The target was SpoU, a tRNA ribose 2'-O-methylase from Pseudoteredinibacter, or possibly one domain of it. Its site was a mostly helical surface rich in arginine and lysine, and the binder was an antibody Fv.

Target sequence: MTSSDRQLEHHEHRAESTLGPGLSFLLHNIESPSNVGALFRCADALGCEHIYLSGSTAAPPNRKLRKASRSAELYVSYSKHNHFEDLLDTLKENRVLTLALELSVNSIALENFVLDKKYQSICLVPGSENHGLDEKLLNACEQAVYIPMRGHNSSMNIATACAIAAYRLQQG

Starting binder: VH: EVQLQQSGAELVKPGASVKLSCTASGFSIEDGYLHWVKQRPEKGLEWIGRIVPRKGEIKYDPKFQDKATITADTSSNTAYLQLSSLTSEDTAVYYCAGEDEDGDEYWGQGTTLTVSS VL: DIQMTQSPASLSASVGETVTITCRASGNVDDEVAWYQQKQGKSPQLLVYNADELADGVPSRFSGSGSGTQYSLKINSLQPEDFGSYYCQHEDDDSITFGGGTKLEIK

This is the structural model for those sequences.
């Protein structure tokens, strides 16, 4: 007997999941439309609830964003915001944990993070590619986590970092 | 092969309405953006509007807000441009342009509309 | 409301020459500028997007540049197939705006 394997089409194996807390992203002053598009693709794949686009972050329509997202921006809810302060207040009122993805004095390793049960969902807040997280925004976030790095390069692409963090957070 | 096929040339009288079509092959219009563009003889390109069928979202240039109606039928993979109250200023070539899920852009061959008494 | 002012309106050049077409935006467009080529009797084709990214299949003799409000399309070593009309274009979440066009003719 030779048992062969085959690739499945997406419609043949689409996960139905109410895994862990709902996730959203706050993308403040992200410099690359391609990174925004990659995050849309990640958010669609993981079933994330919303993307907040703040400050100078590119928003759909954008050709470079769309090439990276492969139409994911059509499936994922998003909104544009000139400033993040009022948004953060709204998130807090709705029991959404604002969780910075940044190595900082008060950050903890992602694998040690446990969501306090008073929160209904998480809004993950990465830093920009070249400038990290705005200090005012970092200090306004309720908690911070980082992904421990073992290699020689001190940084990871922000879309990749967000995908790792989002997947880990959905598993509890 | 990916392409956008537009309906044939139209000759219509002033005051009438016309409905032009644009059918996609090789990709689904539901997974992208579909635009309409006007070009009068020896003139530049004018954006009319766009439709995002999955979101049901339609936007128009203000100049065309009361002239054009953009619709789509995802089951036939076809977008439409309806132009009303036609005048000689509506005589032009009309293009559809769309993007597939990878963001690659395609243009139809154009439909010539002539408005003449 | 962003307007795109394109110059020159027409340009004559010989095969082998280098030409530059410019486009000025009425406000900062954050590199969201595209360039199109339209040959006589044909539909437009995308050449450049995001100010300086070549579309697939576009020869490397084409290049885009610029930032803020000033953008350019440069064509090195013109070939016979490069003659036609060129348009710059800006897109935002509400609209698309084309420049007035540049007709590039053989001298």
């Amino acid at each position: 007997m030779t048992s062969s394997d085959r690739q499945l089409e997406h419609h043949e194996h689409r996960a139905e999941s109410t895994l862990g807390p709902g996730l959203s992203f706050l993308l403040h002053n992200i410099e690359s439309p391609s990174n925004v598009g990659a995050l849309f693709r990640c958010a669609d794949a993981l079933g994330c609830e919303h993307i907040y686009l703040s400050g100078s972050t590119a928003a759909p329509p954008n050709r470079k964003l769309r090439k990276a997202s492969r139409s994911a921006e059509l499936y994922v809810s998003y909104s544009k915001h000139n400033h993040f302060e009022d948004l953060l207040d709204t998130l807090k009122e709705n029991r959404v944990l604002t969780l910075a993805l940044e190595l900082s004095v008060n950050s903890i390793a992602l694998e040690n993070f446990v969501l306090d049960k008073k929160y209904q969902s998480i809004c993950l807040v990465p830093g920009s590619e070249n400038h990290g997280l705005d200090e005012k925004l970092l200090n306004a976030c309720e908690q911070a986590v980082y992904i421990p790095m073992r290699g020689h390069n001190s940084s990871m692409n922000i879309a990749t970092a967000c995908a790792i963090a989002a997947y880990r957070l959905q598993q509890g | 092969e990916v392409q956008l096929q537009q309906s044939g040339a139209e000759l219509v009288k002033p005051g009438a309405s016309v409905k032009l079509s644009c059918t996609a092959s090789g990709f689904s219009i539901e997974d992208g953006y579909l635009h309409w563009v006007k070009q009068r003889p020896e003139k530049g390109l004018e954006w009319i509007g766009r439709i995002v069928p999955r979101k049901g979202e339609i936007k128009y240039d203000p100049k065309f807000q009361d002239k054009a109606t953009i619709t789509a039928d995802t089951s036939s993979n076809t977008a439409y441009l309806q132009l009303s109250s036609l005048t000689s200023e509506d005589t032009a070539v009309y293009y559809c342009a769309g993007e597939d899920e990878d963001g690659d852009e395609y243009w139809g061959q154009g439909t010539t509309l002539t408005v003449s008494s | 409301d962003i307007q795109m002012t394109q110059s020159p309106a027409s340009l004559s050049a010989s095969v082998g020459e280098t030409v530059t077409i410019t486009c000025r935006a009425s406000g900062n467009v954050d590199d969201e500028v595209a360039w199109y080529q339209q040959k006589q009797g044909k539909s437009p084709q995308l050449l450049v997007y995001n100010a300086d990214e070549l579309a697939d299949g576009v020869p490397s003799r084409f290049s885009g540049s610029g930032s803020g409000t000033q953008y350019s399309l440069k064509i090195n070593s013109l070939q016979p197939e490069d003659f036609g009309s060129y348009y710059c274009q800006h897109e935002d979440d509400d609209s698309i705006t084309f420049g007035g066009g540049t007709k590039l003719e053989i001298k």

Numbering runs sequentially along each chain, without an antibody scheme. Target R63, K64, R66, K67 and R70 formed a basic strip, flanked by P61 on one side and S71, L74 and Y75 on the other. All structures, and all judgments of whether binding rose, fell or held, were computed rather than measured.

## Variant 1

Heavy-chain D102A + light-chain I96V gave a stronger predicted binder than the starting design. In CDR-H3, D102 had formed a salt bridge with target R70, whereas alanine packed against that arginine. Light-chain position 96 had no lasting contact either way, and heavy-chain Y33 lost its hydrogen bond to target E73. The salt bridge was apparently dispensable, though the contacts did not explain the gain. This became the working design.

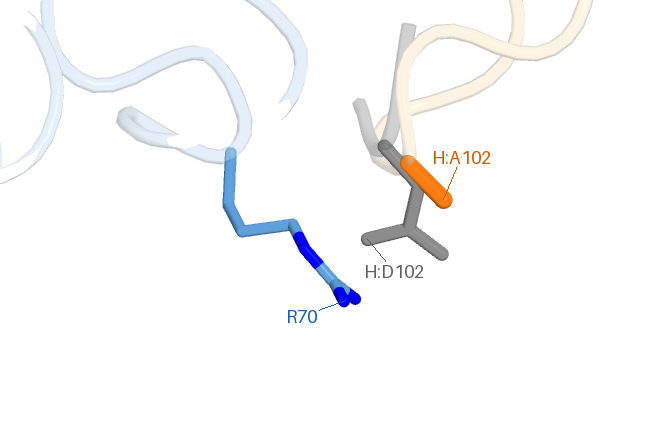
Heavy-chain D102A beside target R70, with the old side chain gray, the new one orange and target residues blue. Throughout, dashed lines are the polar contacts of just the one model drawn; a bond that most other predictions lack is treated as absent in the text.

## Variant 2

Carrying heavy-chain E101K + light-chain A55E, the binder improved in predicted binding. Heavy-chain E101 had only grazed target R66, R70 and S71, while lysine packed against R70. In CDR-L2, glutamate reached target K67 and formed a salt bridge where alanine had made no stable contact. Light-chain E32 also gained packing against target N62. The new charge pair was a plausible contributor, but neither replacement was tested alone. Both were carried forward.

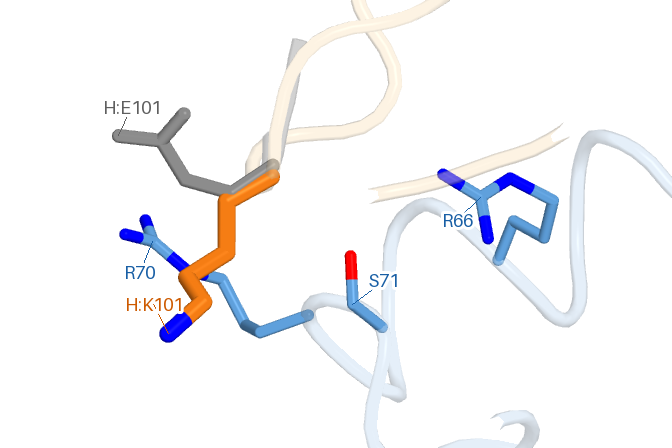
Heavy-chain E101K with target R66, R70 and S71.

## Variant 3

Heavy-chain R50Q + K101V reduced predicted binding relative to the working design. Glutamine gave up the faint contact that R50, in CDR-H2, had made with target P61. Valine still lay against target R70, as lysine had. So little changed that the contacts offered no clear explanation, and the pair was dropped.

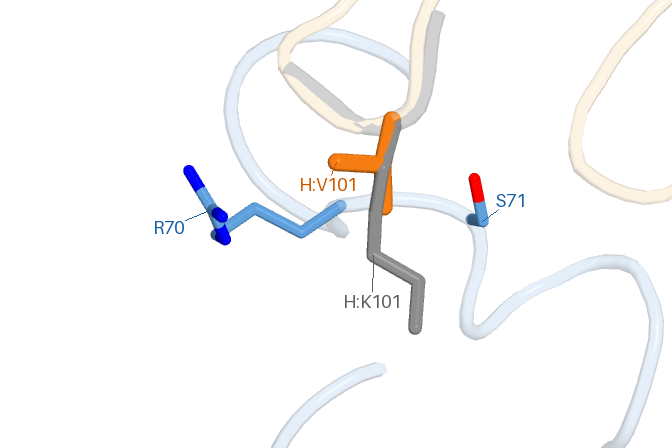
Heavy-chain K101V with target R70 and S71.

## Variant 4

Heavy-chain K101N + light-chain E91V weakened the modelled interaction. Asparagine exchanged lysine's packing on target R70 for hydrogen bonds to it, one involving backbone. In CDR-L3, valine rested on target P61 just as glutamate had. Losing a long side chain, or a negative charge near a basic surface, may have outweighed the new bonds. Neither replacement was kept.

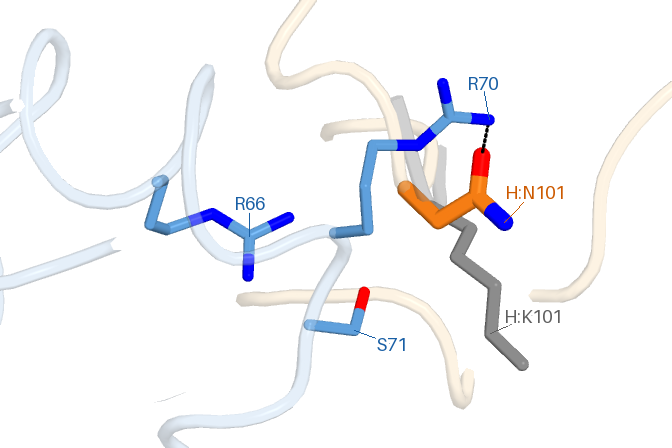
Heavy-chain K101N with target R66, R70 and S71.

## Variant 5

With heavy-chain A102V + light-chain E53K, the binder was expected to bind far less tightly. Light-chain E53 had packed against target K64 and formed a salt bridge with it; lysine put a positive charge there instead. Repulsion was the likeliest cause. Valine packed on target R70, which alanine by now only brushed, and light-chain N50 gained a hydrogen bond to the target K64 backbone, but these did not rescue the variant.

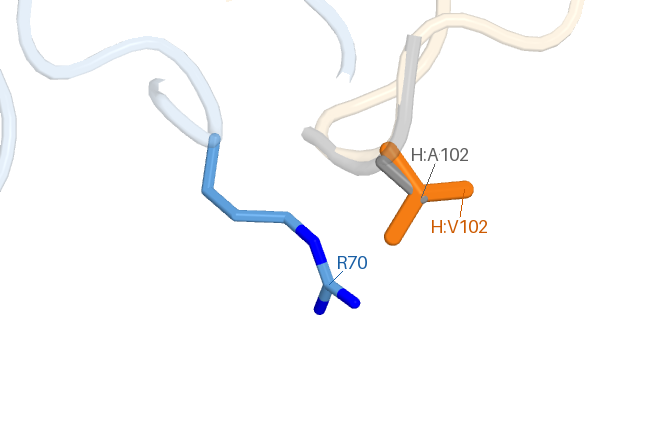
Heavy-chain A102V beside target R70.

## Variant 6

Light-chain Y49R + D93S was predicted to be unfavorable. The framework residue Y49 had lain across target R63, K64 and K67. Arginine kept only R63 and brought a like charge close to it. Serine, replacing a marginal aspartate in CDR-L3, packed on target A59 and hydrogen-bonded to K80, while several heavy-chain contacts shifted. An aromatic ring probably suited the aliphatic stems of the basic residues better than another cation did. The working design stood.

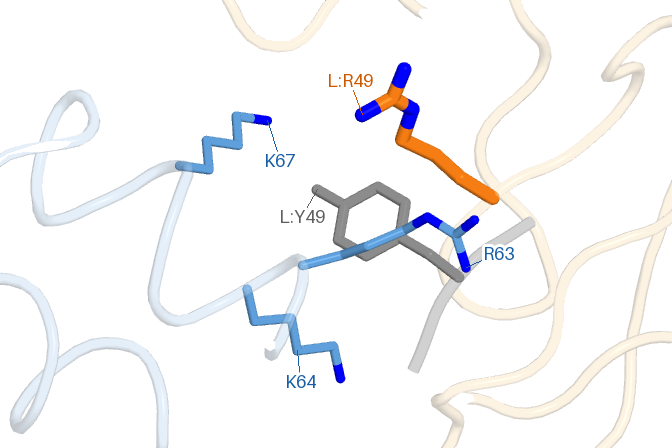
Light-chain Y49R with target R63, K64 and K67.

## Variant 7

The heavy-chain D100N + light-chain D93V variant was about the same as the working design in predicted binding. Asparagine skimmed target R66 and S71, where aspartate had held no steady contact. Valine turned a glancing contact with target P61 into packing, but heavy-chain D104 lost its salt bridge to target K67. Gains and losses may have cancelled, and the pair was not adopted.

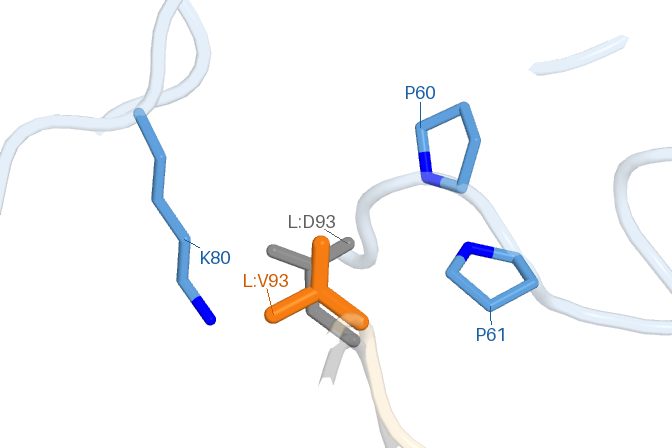
Light-chain D93V with target P60, P61 and K80.

## Variant 8

Carrying light-chain Y49H + D93F, the binder was impaired in predicted binding. Histidine retained packing on target R63 and K67 but not K64, and phenylalanine merely grazed target P60, P61 and Y78. Target K67 also lost its bonds to light-chain E55 and the heavy-chain G103 backbone. Together with variant 6, this suggested that tyrosine's broad coverage mattered, although both variants also altered position 93. The pair was set aside.

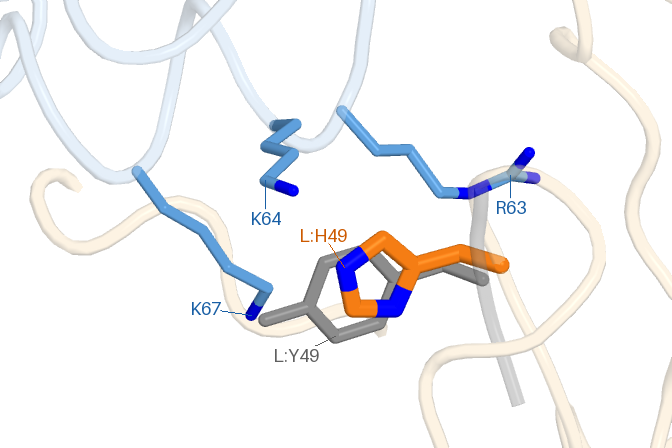
Light-chain Y49H with target R63, K64 and K67.

## Variant 9

Heavy-chain R54V + K55F lowered computed binding. In CDR-H2, R54 had packed on target L74 and Y75 and hydrogen-bonded to Y75; valine kept only the Y75 packing. Phenylalanine touched both residues, where lysine had touched L74 alone. Greater hydrophobicity apparently could not replace arginine's reach and hydrogen bond, so the working design stayed.

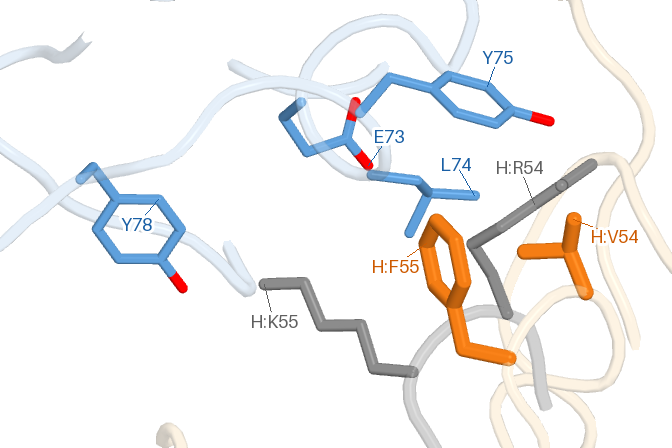
Heavy-chain R54V + K55F with target E73, L74, Y75 and Y78.

## Variant 10

Heavy-chain K101H + light-chain N50V greatly weakened the predicted interaction. Histidine preserved packing on target R70 and added backbone hydrogen bonds with S71. Valine, however, packed on target R63 instead of K64, and neighboring light-chain Y49 lost K64 too. Heavy-chain Y33 also left target P61. A disturbed fit around K64 may have been costly, though histidine could not be cleared of blame. Both were discarded.

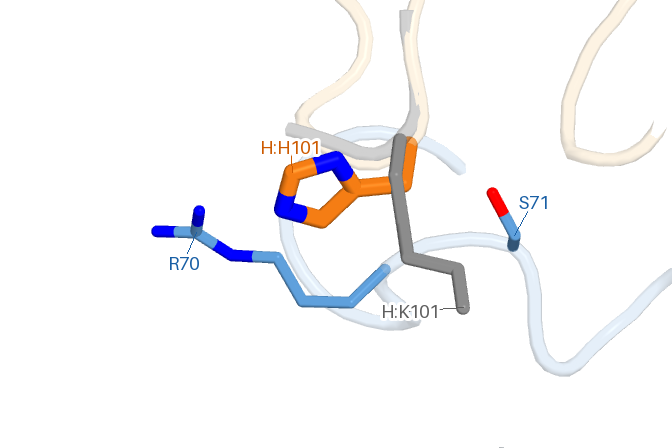
Heavy-chain K101H with target R70 and S71.

## Variant 11

With heavy-chain E30W + G32I, the binder was expected to bind less tightly. Both CDR-H1 positions had been at the fringe of target L74, and the larger residues remained peripheral, tryptophan near Y75 and isoleucine near L74. Heavy-chain D31 and V52 gained contacts, but R54 lost its hydrogen bond, and K55 and K101 their packing. The bulk seemed to rearrange its neighbors without gripping the target itself, and was not retained.

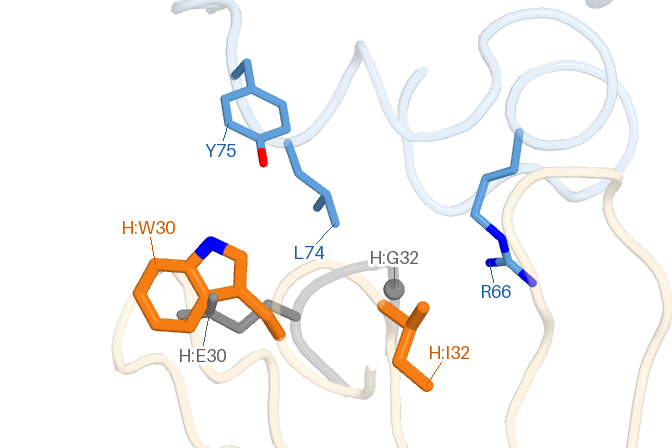
Heavy-chain E30W + G32I with target R66, L74 and Y75.

## Variant 12

Heavy-chain Y33F + light-chain E55D was highly unfavorable in the prediction. Tyrosine had packed against target P61 and R66, whereas phenylalanine only brushed L74. Aspartate, one methylene shorter than glutamate, no longer formed the salt bridge with target K67. Two chemically conservative replacements thus each removed a contact, and either could have driven the loss. The working design was unchanged.

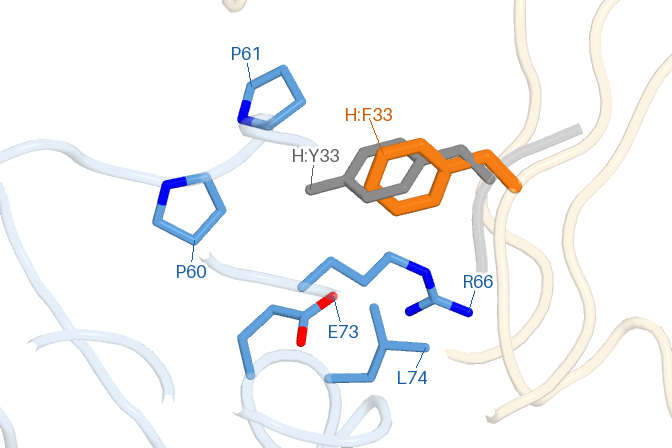
Heavy-chain Y33F with target P60, P61, R66, E73 and L74.

## Variant 13

The heavy-chain E105W + light-chain E32Y variant was a far weaker predicted binder. Heavy-chain E105 had formed a salt bridge with target R63, and light-chain E32 had packed against and hydrogen-bonded to target N62. The variant could not be placed reliably on the target, so its new contacts were unknown. Losing R63's charge partner and adding two large rings were both possible causes. It was not carried forward.

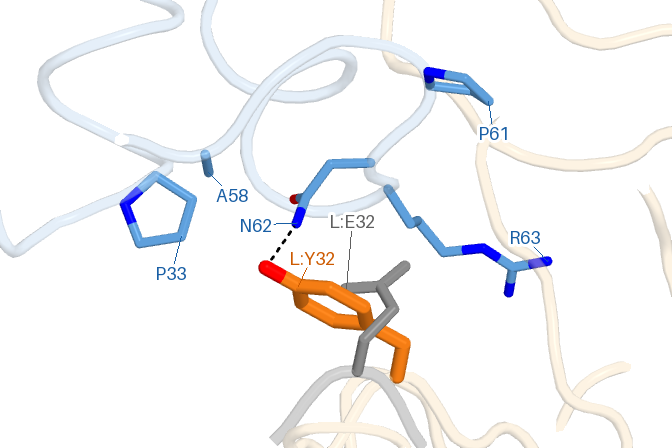
Light-chain E32Y with target P33, A58, P61, N62 and R63.

## Variant 14

Carrying heavy-chain E99D + light-chain E32A, the binder improved in predicted binding. Aspartate kept the salt bridge to target R66 without glutamate's packing, and alanine gave up the contacts with target N62. Those lost contacts did not explain the gain, but they suggested that N62 was dispensable and that variant 13 had suffered from added bulk or the loss of heavy-chain E105. Both replacements were kept.

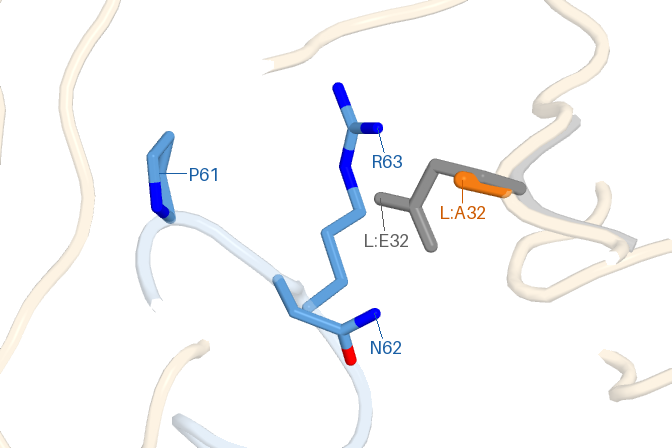
Light-chain E32A with target P61, N62 and R63.

## The resulting design

Variant 14 was the best overall, with a confidently modelled interface and far better predicted binding than the start. It carried heavy-chain E99D + E101K + D102A and light-chain E32A + A55E + I96V.

Final binder: VH: EVQLQQSGAELVKPGASVKLSCTASGFSIEDGYLHWVKQRPEKGLEWIGRIVPRKGEIKYDPKFQDKATITADTSSNTAYLQLSSLTSEDTAVYYCAGDDKAGDEYWGQGTTLTVSS VL: DIQMTQSPASLSASVGETVTITCRASGNVDDAVAWYQQKQGKSPQLLVYNADELEDGVPSRFSGSGSGTQYSLKINSLQPEDFGSYYCQHEDDDSVTFGGGTKLEIK

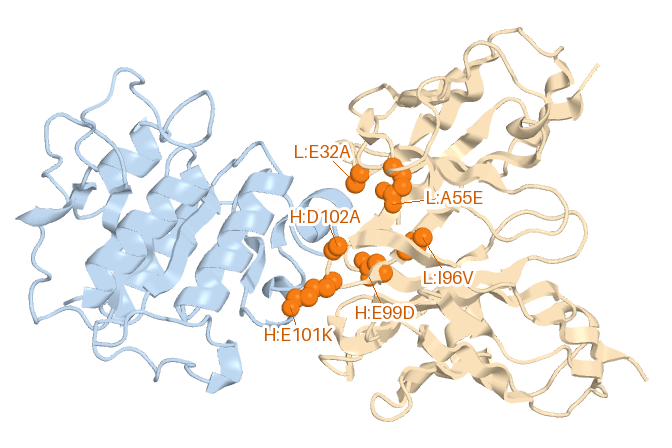
The final complex, with the target pale blue, the binder pale orange and side chains differing from the start as orange spheres.

## What the target wanted

The predictions favored acidic partners for most of the basic strip: heavy-chain E105 for target R63, light-chain E53 for K64, heavy-chain D99 for R66, and heavy-chain D104 with light-chain E55 for K67. Length appeared to matter locally, since aspartate reached its partner from heavy-chain 99 but not from light-chain 55. Target R70 was the exception, met by packing from heavy-chain K101, with a small alanine at 102.

They also favored tyrosines at light-chain 49, across target R63, K64 and K67, and at heavy-chain 33, against target P61, R66 and L74. Light-chain N50 suited target K64, and the long side chains of heavy-chain R54 and K55 suited the target's L74 and Y75 patch.

The changes to avoid were positive charge at light-chain 49 or 53, loss of the acid facing target R63, and bulk at heavy-chain 30 and 32 or light-chain 32. Because every variant paired two replacements, each of these preferences remained an inference.